Recognition of a bacterial response regulator domain by a helical minibinder

A methionine lies on a surface helix of the target, a bacterial response regulatory domain-containing protein, with a second methionine one turn away and charged side chains nearby. A minibinder of 78 residues faced this site with its first, second and fifth helices.

Target sequence: MARILVIDDDIQICEMLSQMLQKEGFEVAYAENGIKAGRIYRAIFVDLVITDIIMPDKEGLETIVELRRDFPDIKIIAISGGGRVGPEPYLKMAKSMGAMFTFVKPIDRGELVDAIHKALGSEKK

Starting binder sequence: SKEEERINFFLATVQYLLVKKKGMDREETMALANNQSYDTVLAAAEKHGATKAVELIEGYQKDPNDELMDKLRELLRQ

Predicted starting complex, target first:
């Protein structure tokens, strides 16, 4: 029932996460950039966003800025593959922008699914 | 608090603008992310010659408001 929007300019990552999360019972949409992500979000309600925040790709953090301004209650999980220095400063910026959880790639499936449930306030039926 | 969240969001957005528009390097970005405040973000903006960001930071410190946040968002999009 919950719908997740995956934002990553790497189509292989988008496909991998979509397949993983669909197997866990989520509806999944994906966008390769912030413009497409914004269109999807405005057309349908999204329960949670998972976004890559790689620094050379400015859509990741810029997308958080735009989504949080327009939808202050939107739930965000940020991921980063890291660069030469590692992902820490970028993930700290994402945390300050309101990301609920942050992950360094490669992402452990169980940890991501657990974080999604915590972010959604998952109350077992 | 909501006020702390607004301030943190504003300051992180300025930090991102400095990385994106002013080429702030990874070591400085890590240091700033670990010690984010009005003082440290203002100093970074001054160091990098981000004069419009400096004005926004000073205004936001005086009176946090949505209009200044919108101006920062517009500056980021340029």
């Amino acid at each position: 029932m919950a719908r997740i929007l995956v934002i990553d300019d790497d189509i292989q990552i988008c496909e991998m996460l979509s397949q993983m999360l669909q197997k866990e019972g989520f509806e999944v949409a994906y966008a390769e950039n912030g413009i497409k992500a914004g269109r999807i979000y405005r057309a349908i309600f999204v329960d949670l966003v998972i976004t890559d925040i790689i620094m050379p790709d400015k859509e990741g953090l810029e997308t958080i800025v735009e989504l949080r301004r327009d939808f202050p209650d939107i739930k965000i999980i940020a991921i980063s593959g890291g660069g030469r220095v590692g992902p820490e400063p970028y993930l700290k910026m994402a945390k300050s922008m309101g990301a609920m959880f942050t992950f360094v790639k490669p992402i452990d499936r169980g940890e991501l699914v657990d974080a999604i449930h915590k972010a959604l306030g998952s109350e077992k039926k | 608090s909501k006020e702390e969240e607004r301030i943190n969001f504003f300051l992180a957005t300025v930090q991102y603008l400095l990385v994106k528009k002013k080429g702030m390097d990874r070591e400085e970005t890590m240091a700033l992310a670990n010690n984010q405040s009005y003082d440290t973000v203002l100093a970074a903006a001054e160091k990098h010659g981000a004069t419009k960001a400096v004005e926004l930071i000073e205004g936001y410190q005086k009176d946090p408001n949505d209009e200044l946040m919108d101006k920062l968002r517009e500056l980021l999009r340029q």

Nothing here was measured; all structures and effects on binding were predicted. Every mutation was made in the binder, and each mutant was built from and compared with the working design, the best obtained up to that point.

The first mutant changed alanine 33 to phenylalanine and arginine 77 to lysine. Ala33, on the second helix, had touched the target's Lys92, while Arg77, on the fifth, had formed a salt bridge with its Glu66. The pair was predicted to disfavor binding strongly. No reliable complex emerged, so crowding by the ring could not be distinguished from a weakened salt bridge.

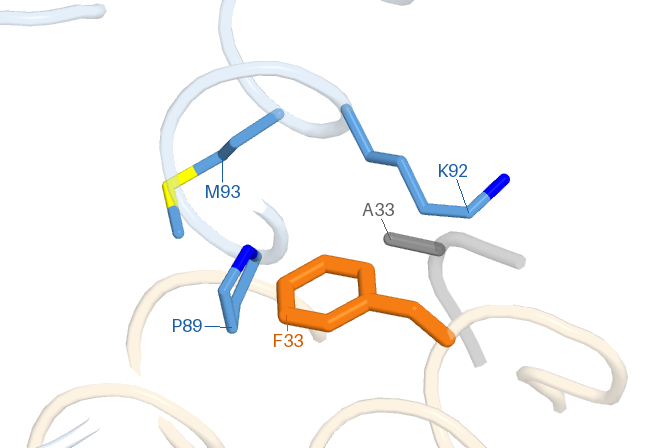
Alanine 33 to phenylalanine near the target's Pro89, Lys92 and Met93, with the old side chain gray, the new one orange and target residues blue. In every panel, a dashed line is a polar contact in that particular model; the text counts only contacts that most of the models share.

Lysine 20 to tyrosine replaced a first-helix residue paired with the target's Glu62. As a result, predicted affinity fell sharply. The binder had no dependable placement, perhaps because a neutral ring could not replace a flexible, positive side chain beside a carboxylate.

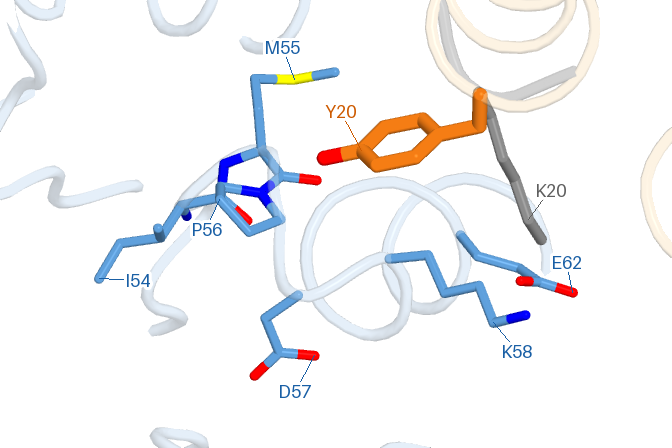
Lysine 20 to tyrosine, overlaid on the earlier pose, near the target's Asp57, Lys58 and Glu62.

Alanine 12 to glycine was combined with threonine 13 to aspartate, both on the first helix. Ala12 had rested against the target's Ser96 and Met97, and Thr13 had grazed its Val65 and Met97. Binding was modelled for the pair and suffered badly, leaving the arrangement uncertain. Glycine may have loosened the helix, or aspartate may have brought charge too near nonpolar groups.

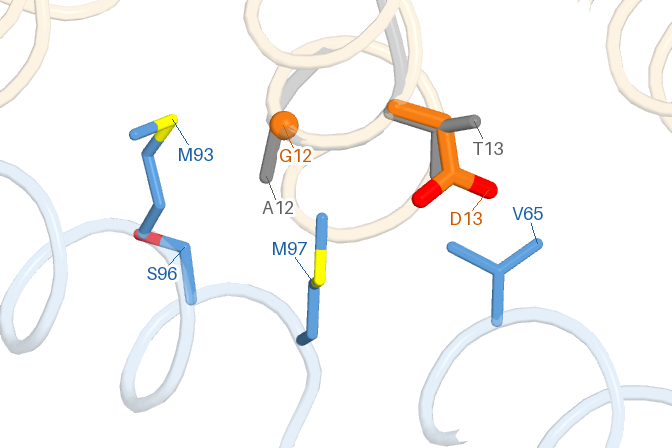
Alanine 12 to glycine and threonine 13 to aspartate, overlaid on the earlier pose, near the target's Val65, Ser96 and Met97.

Phenylalanine 9 to tyrosine came with alanine 33 to lysine. Phe9, on the first helix, had lain against the target's Val65, Arg68 and Met97, and Ala33 against its Lys92. The computed effect was highly unfavorable, and no convincing complex formed. A buried hydroxyl or repulsion between lysines could have been responsible.

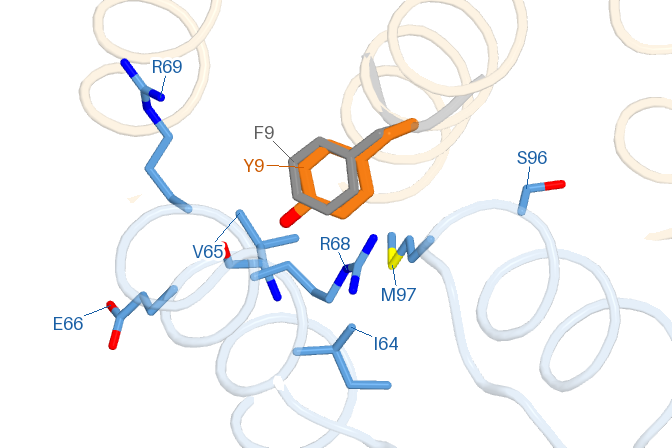
Phenylalanine 9 to tyrosine, overlaid on the earlier pose, near the target's Val65, Arg68 and Met97.

Alanine 12 to methionine lengthened the side chain facing the target's Ser96 and Met97. In the model, this left the binder far worse at binding, with no settled position. The helix probably approached too closely here to accommodate a long side chain.

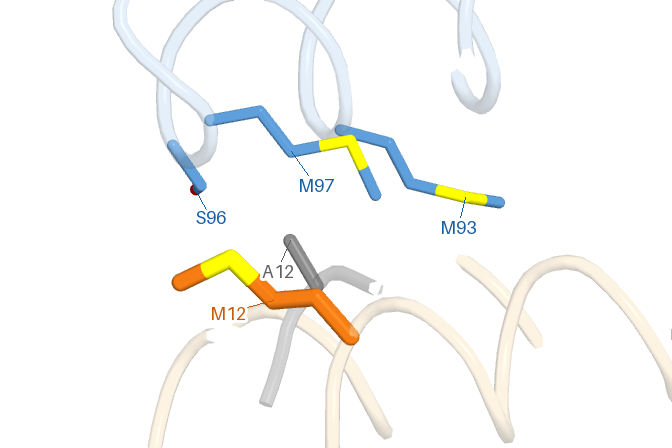
Alanine 12 to methionine near the target's Met93, Ser96 and Met97.

Phenylalanine 9 to methionine and alanine 33 to leucine revisited the contacts with the target's Val65, Arg68 and Met97, and with its Lys92, respectively. With both in place, predicted binding was stronger, and this mutant became the working design. Met9 kept the ring's partners, while Leu33 also reached the target's Pro89 and Met93, although the binder's Gln15 drew away from Met93. Better nonpolar packing was a likely cause, but the contributions were not separated.

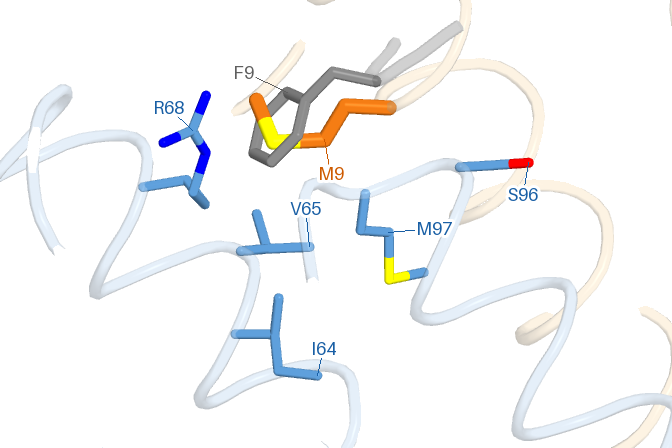
Phenylalanine 9 to methionine near the target's Val65, Arg68 and Met97.

Leucine 33 to isoleucine reshaped the side chain touching the target's Pro89, Lys92 and Met93. The mutation was predicted to disfavor binding. Ile33 no longer reached Met93, though the binder's Met30 gained contact with Lys92. Branching nearer the backbone apparently suited this space less well.

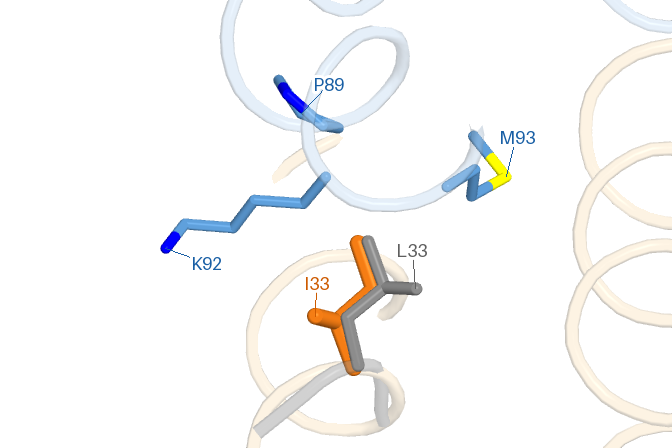
Leucine 33 to isoleucine near the target's Pro89, Lys92 and Met93.

Arginine 26 to glutamate and methionine 30 to isoleucine altered the second helix. Both residues had touched the target's Pro89; Arg26 had also lain against its Val85, hydrogen-bonded to that residue's backbone and paired with its Glu88. Computed affinity dropped steeply, and no trustworthy complex remained. Repulsion from Glu88 was plausible, as was a poor fit of the branched isoleucine.

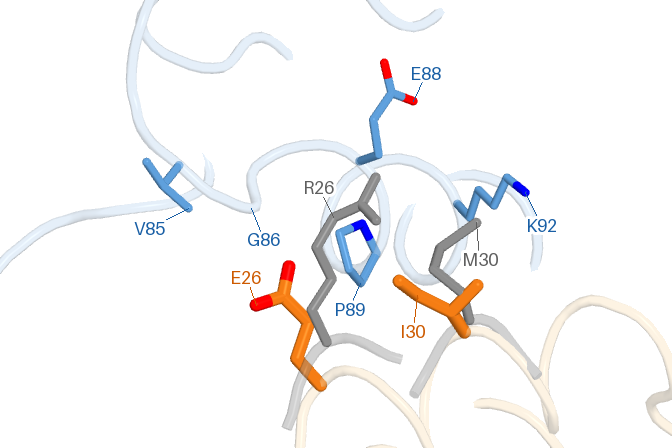
Arginine 26 to glutamate and methionine 30 to isoleucine near the target's Val85, Glu88 and Pro89.

Arginine 73 to lysine and leucine 76 to methionine altered the fifth helix. Arg73 had touched the target's Val65 and paired with its Glu66, close to the like charge of its Arg69; Leu76 had brushed its Glu62. When modelled, the mutations hurt binding severely. Lys73 shifted to Glu62 and Met76 only skimmed the target's Glu59. Lysine gave up the salt bridge while staying near Arg69, which may have contributed.

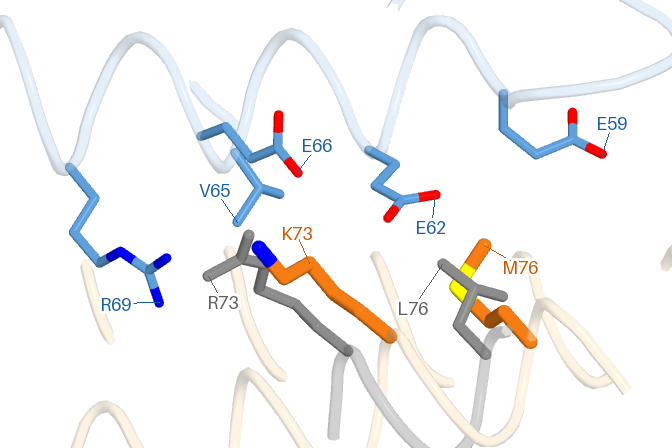
Arginine 73 to lysine and leucine 76 to methionine near the target's Glu59, Glu62, Glu66 and Arg69.

Arginine 26 to tyrosine and arginine 73 to methionine removed the charges paired with the target's Glu88 and Glu66. The predicted effect was about neutral, and the working design stood. Tyr26 hydrogen-bonded to Glu88 and touched the target's Pro89, and Met73 met its Glu62 and Val65, but backbone hydrogen bonds from the binder's Val19 and Met24 to the target's Arg84 disappeared. A gain and a loss may have cancelled.

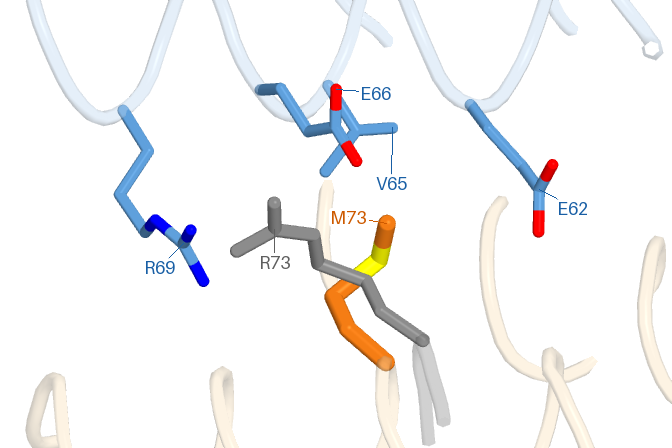
Arginine 73 to methionine near the target's Glu62, Val65, Glu66 and Arg69.

Threonine 13 to asparagine accompanied asparagine 34 to aspartate. Thr13 had lightly touched the target's Val65 and Met97, and Asn34, on the second helix, its Lys92. In the model, the binder appeared far worse at binding and found no reliable orientation. Both mutants altering Thr13 had now fared badly, hinting that greater polarity was unwelcome there, though neither isolated it.

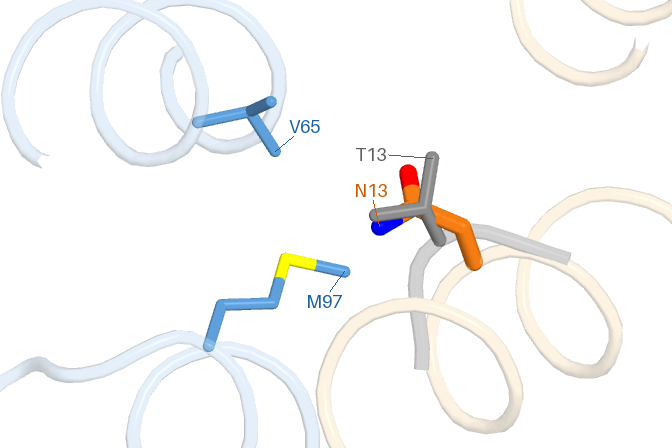
Threonine 13 to asparagine near the target's Val65 and Met97.

Asparagine 34 to aspartate was then paired with glutamine 15 to isoleucine, on the first helix. The old residues had made only glancing contact with the target's Lys92 and Met93, respectively. With these in place, predicted binding was stronger, and both entered the working design. Asp34 formed a salt bridge with Lys92 and Ile15 settled against Met93, although the binder's Val19 left the target's Tyr90. Each suited its partner chemically, so either could have helped; the result also cast further suspicion on Asn13 in the preceding mutant.

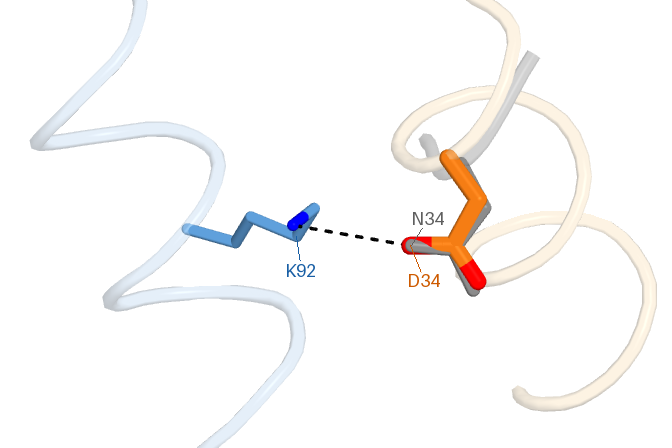
Asparagine 34 to aspartate beside the target's Lys92.

Isoleucine 15 to leucine and methionine 30 to valine changed the residues against the target's Met93 and Pro89. They were predicted to disfavor binding greatly. Both contacts became marginal, and the binder's Glu5 lost its salt bridge with the target's Arg68. Shape and reach seemed to matter beyond nonpolar character alone.

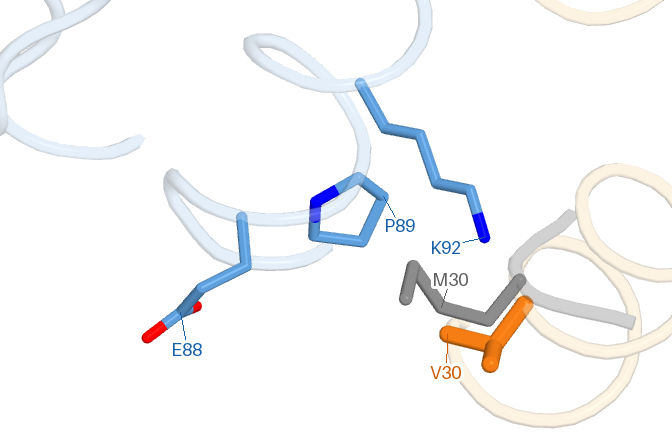
Methionine 30 to valine near the target's Glu88, Pro89 and Lys92.

Leucine 76 to alanine shortened a side chain that just reached the target's Glu62. Predicted affinity held roughly steady, and leucine was retained. Ala76 made similarly faint contact, suggesting that this position contributed little.

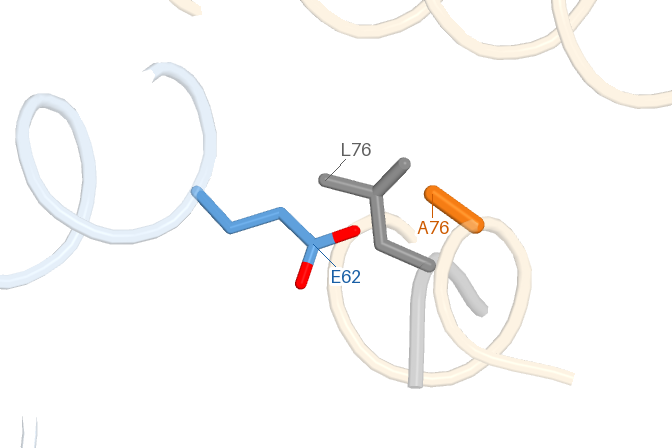
Leucine 76 to alanine beside the target's Glu62.

Alanine 12 to leucine and leucine 33 to phenylalanine enlarged the residues facing the target's Ser96 and Met97, and its Pro89, Lys92 and Met93. Modelled binding suffered heavily, with no credible complex. Crowding was the likely cause, in keeping with the earlier methionine at position 12, though the ring may have added to it.

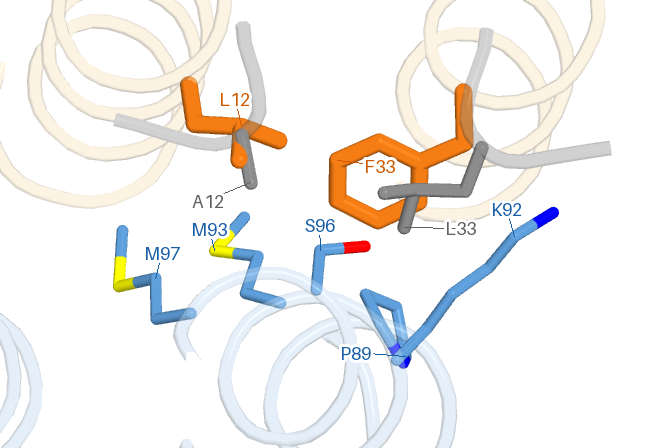
Alanine 12 to leucine and leucine 33 to phenylalanine near the target's Pro89, Lys92, Met93, Ser96 and Met97.

Methionine 9 to valine shortened the residue spanning the target's Val65, Arg68 and Met97. The computed effect on binding was unfavorable. Val9 kept only Met97, apparently lacking the length to cross this patch.

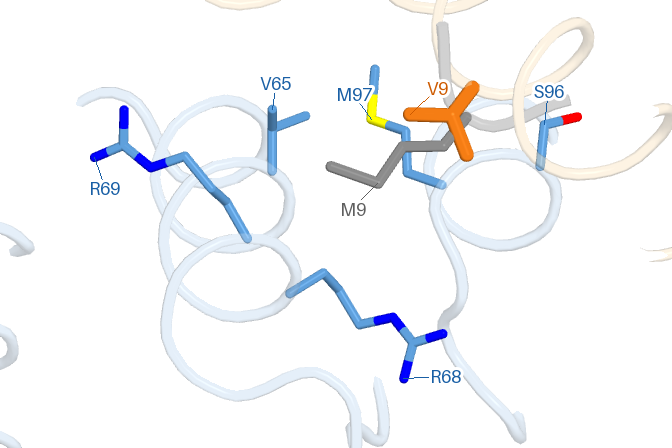
Methionine 9 to valine near the target's Val65, Arg68 and Met97.

Arginine 73 to methionine was next made alone. Arg73 by then lay against the target's Val65, Glu66 and similarly charged Arg69. In the model, the binder appeared better at binding, and the mutation was carried forward. Met73 rested against the target's Glu62 and Val65, while the target's Arg69 gained a salt bridge and backbone hydrogen bond with the binder's Asp66 and contact with its Met69. Removing the charge, which lysine had preserved, probably let Arg69 settle in. In hindsight, Tyr26 may have masked this benefit earlier, although the background had differed.

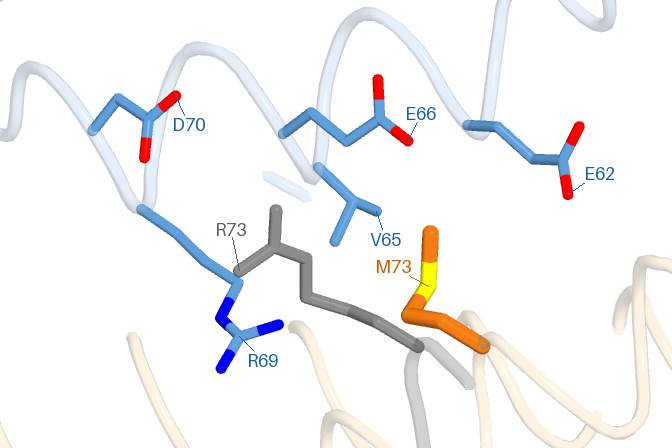
Arginine 73 to methionine near the target's Glu62, Val65, Glu66 and Arg69.

Isoleucine 15 to proline came with tyrosine 16 to phenylalanine. Both had touched the target's Met93; Tyr16 had also contacted its Leu61 and Tyr90 and hydrogen-bonded to its Glu59. With these in place, predicted binding was far weaker. Pro15 scarcely reached Met93, and Phe16 kept its neighbors without the hydrogen bond. Despite some new contacts elsewhere, the binder's Asp66 and Met69 released the target's Arg69. Proline may have distorted the helix, but the missing hydroxyl could also have mattered.

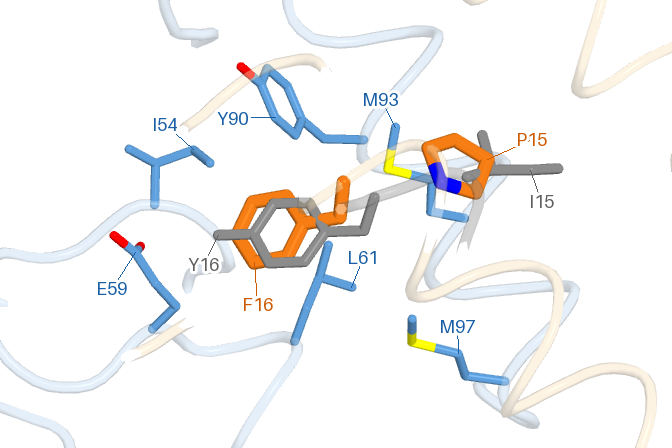
Isoleucine 15 to proline and tyrosine 16 to phenylalanine near the target's Glu59, Leu61, Tyr90 and Met93.

Methionine 9 to isoleucine was combined with glutamine 36 to valine. Met9 now touched the target's Val65, Arg69 and Met97, and Gln36, in a loop, hydrogen-bonded to its Ser96. The pair was predicted to disfavor binding. Ile9 and the binder's Asp66 both lost Arg69, and Val36 made no lasting contact. Shorter reach, the lost hydrogen bond or both could have explained this.

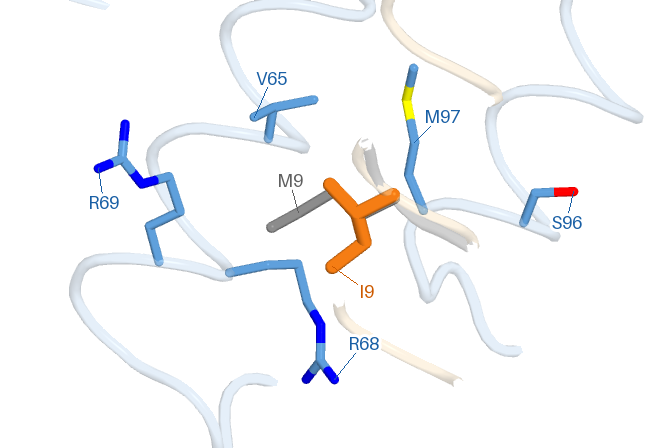
Methionine 9 to isoleucine near the target's Val65, Arg69 and Met97.

The best design thus carried phenylalanine 9 to methionine, glutamine 15 to isoleucine, alanine 33 to leucine, asparagine 34 to aspartate and arginine 73 to methionine. It was predicted to bind far better than the starting design, with a confidently modelled interface.

Final binder sequence: SKEEERINMFLATVIYLLVKKKGMDREETMALLDNQSYDTVLAAAEKHGATKAVELIEGYQKDPNDELMDKLMELLRQ

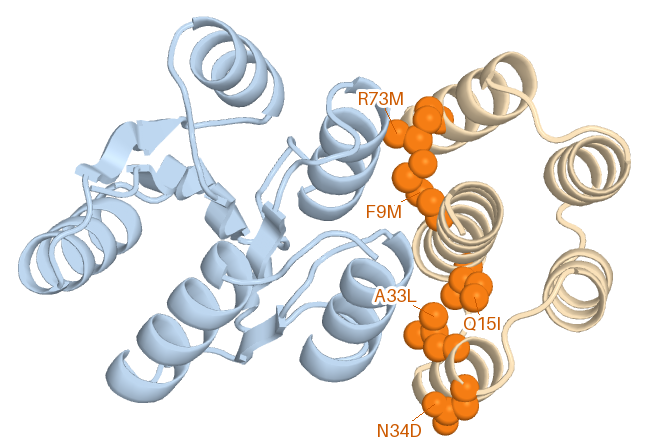
The final complex, with the target pale blue, the binder pale orange and side chains that differ from the start as orange spheres.

The predictions favored a closely fitted nonpolar center: a long, flexible Met9 across the target's Val65 and Met97, a small Ala12 against Met97, and Ile15, Tyr16 and Leu33 around its Met93, with Met30 on its Pro89. At the rim they favored complementary charges, with the binder's Lys20 near the target's Glu59 or Glu62, Arg26 near its Glu88 and Asp34 near its Lys92. A neutral Met73 was preferred beside the target's Arg69, which paired with the binder's Asp66 and Asp70, while position 76 tolerated shortening.

They argued against bulk at binder position 12, branching near the backbone at 9 or 33, tyrosine at 20 and positive charge at 73. Less certainly, because these came only in pairs, they disfavored greater polarity at 13, proline at 15, an acid at 26, shorter side chains at 30, a ring or lysine at 33, and loss of the hydrogen bonds made by Tyr16 and Gln36.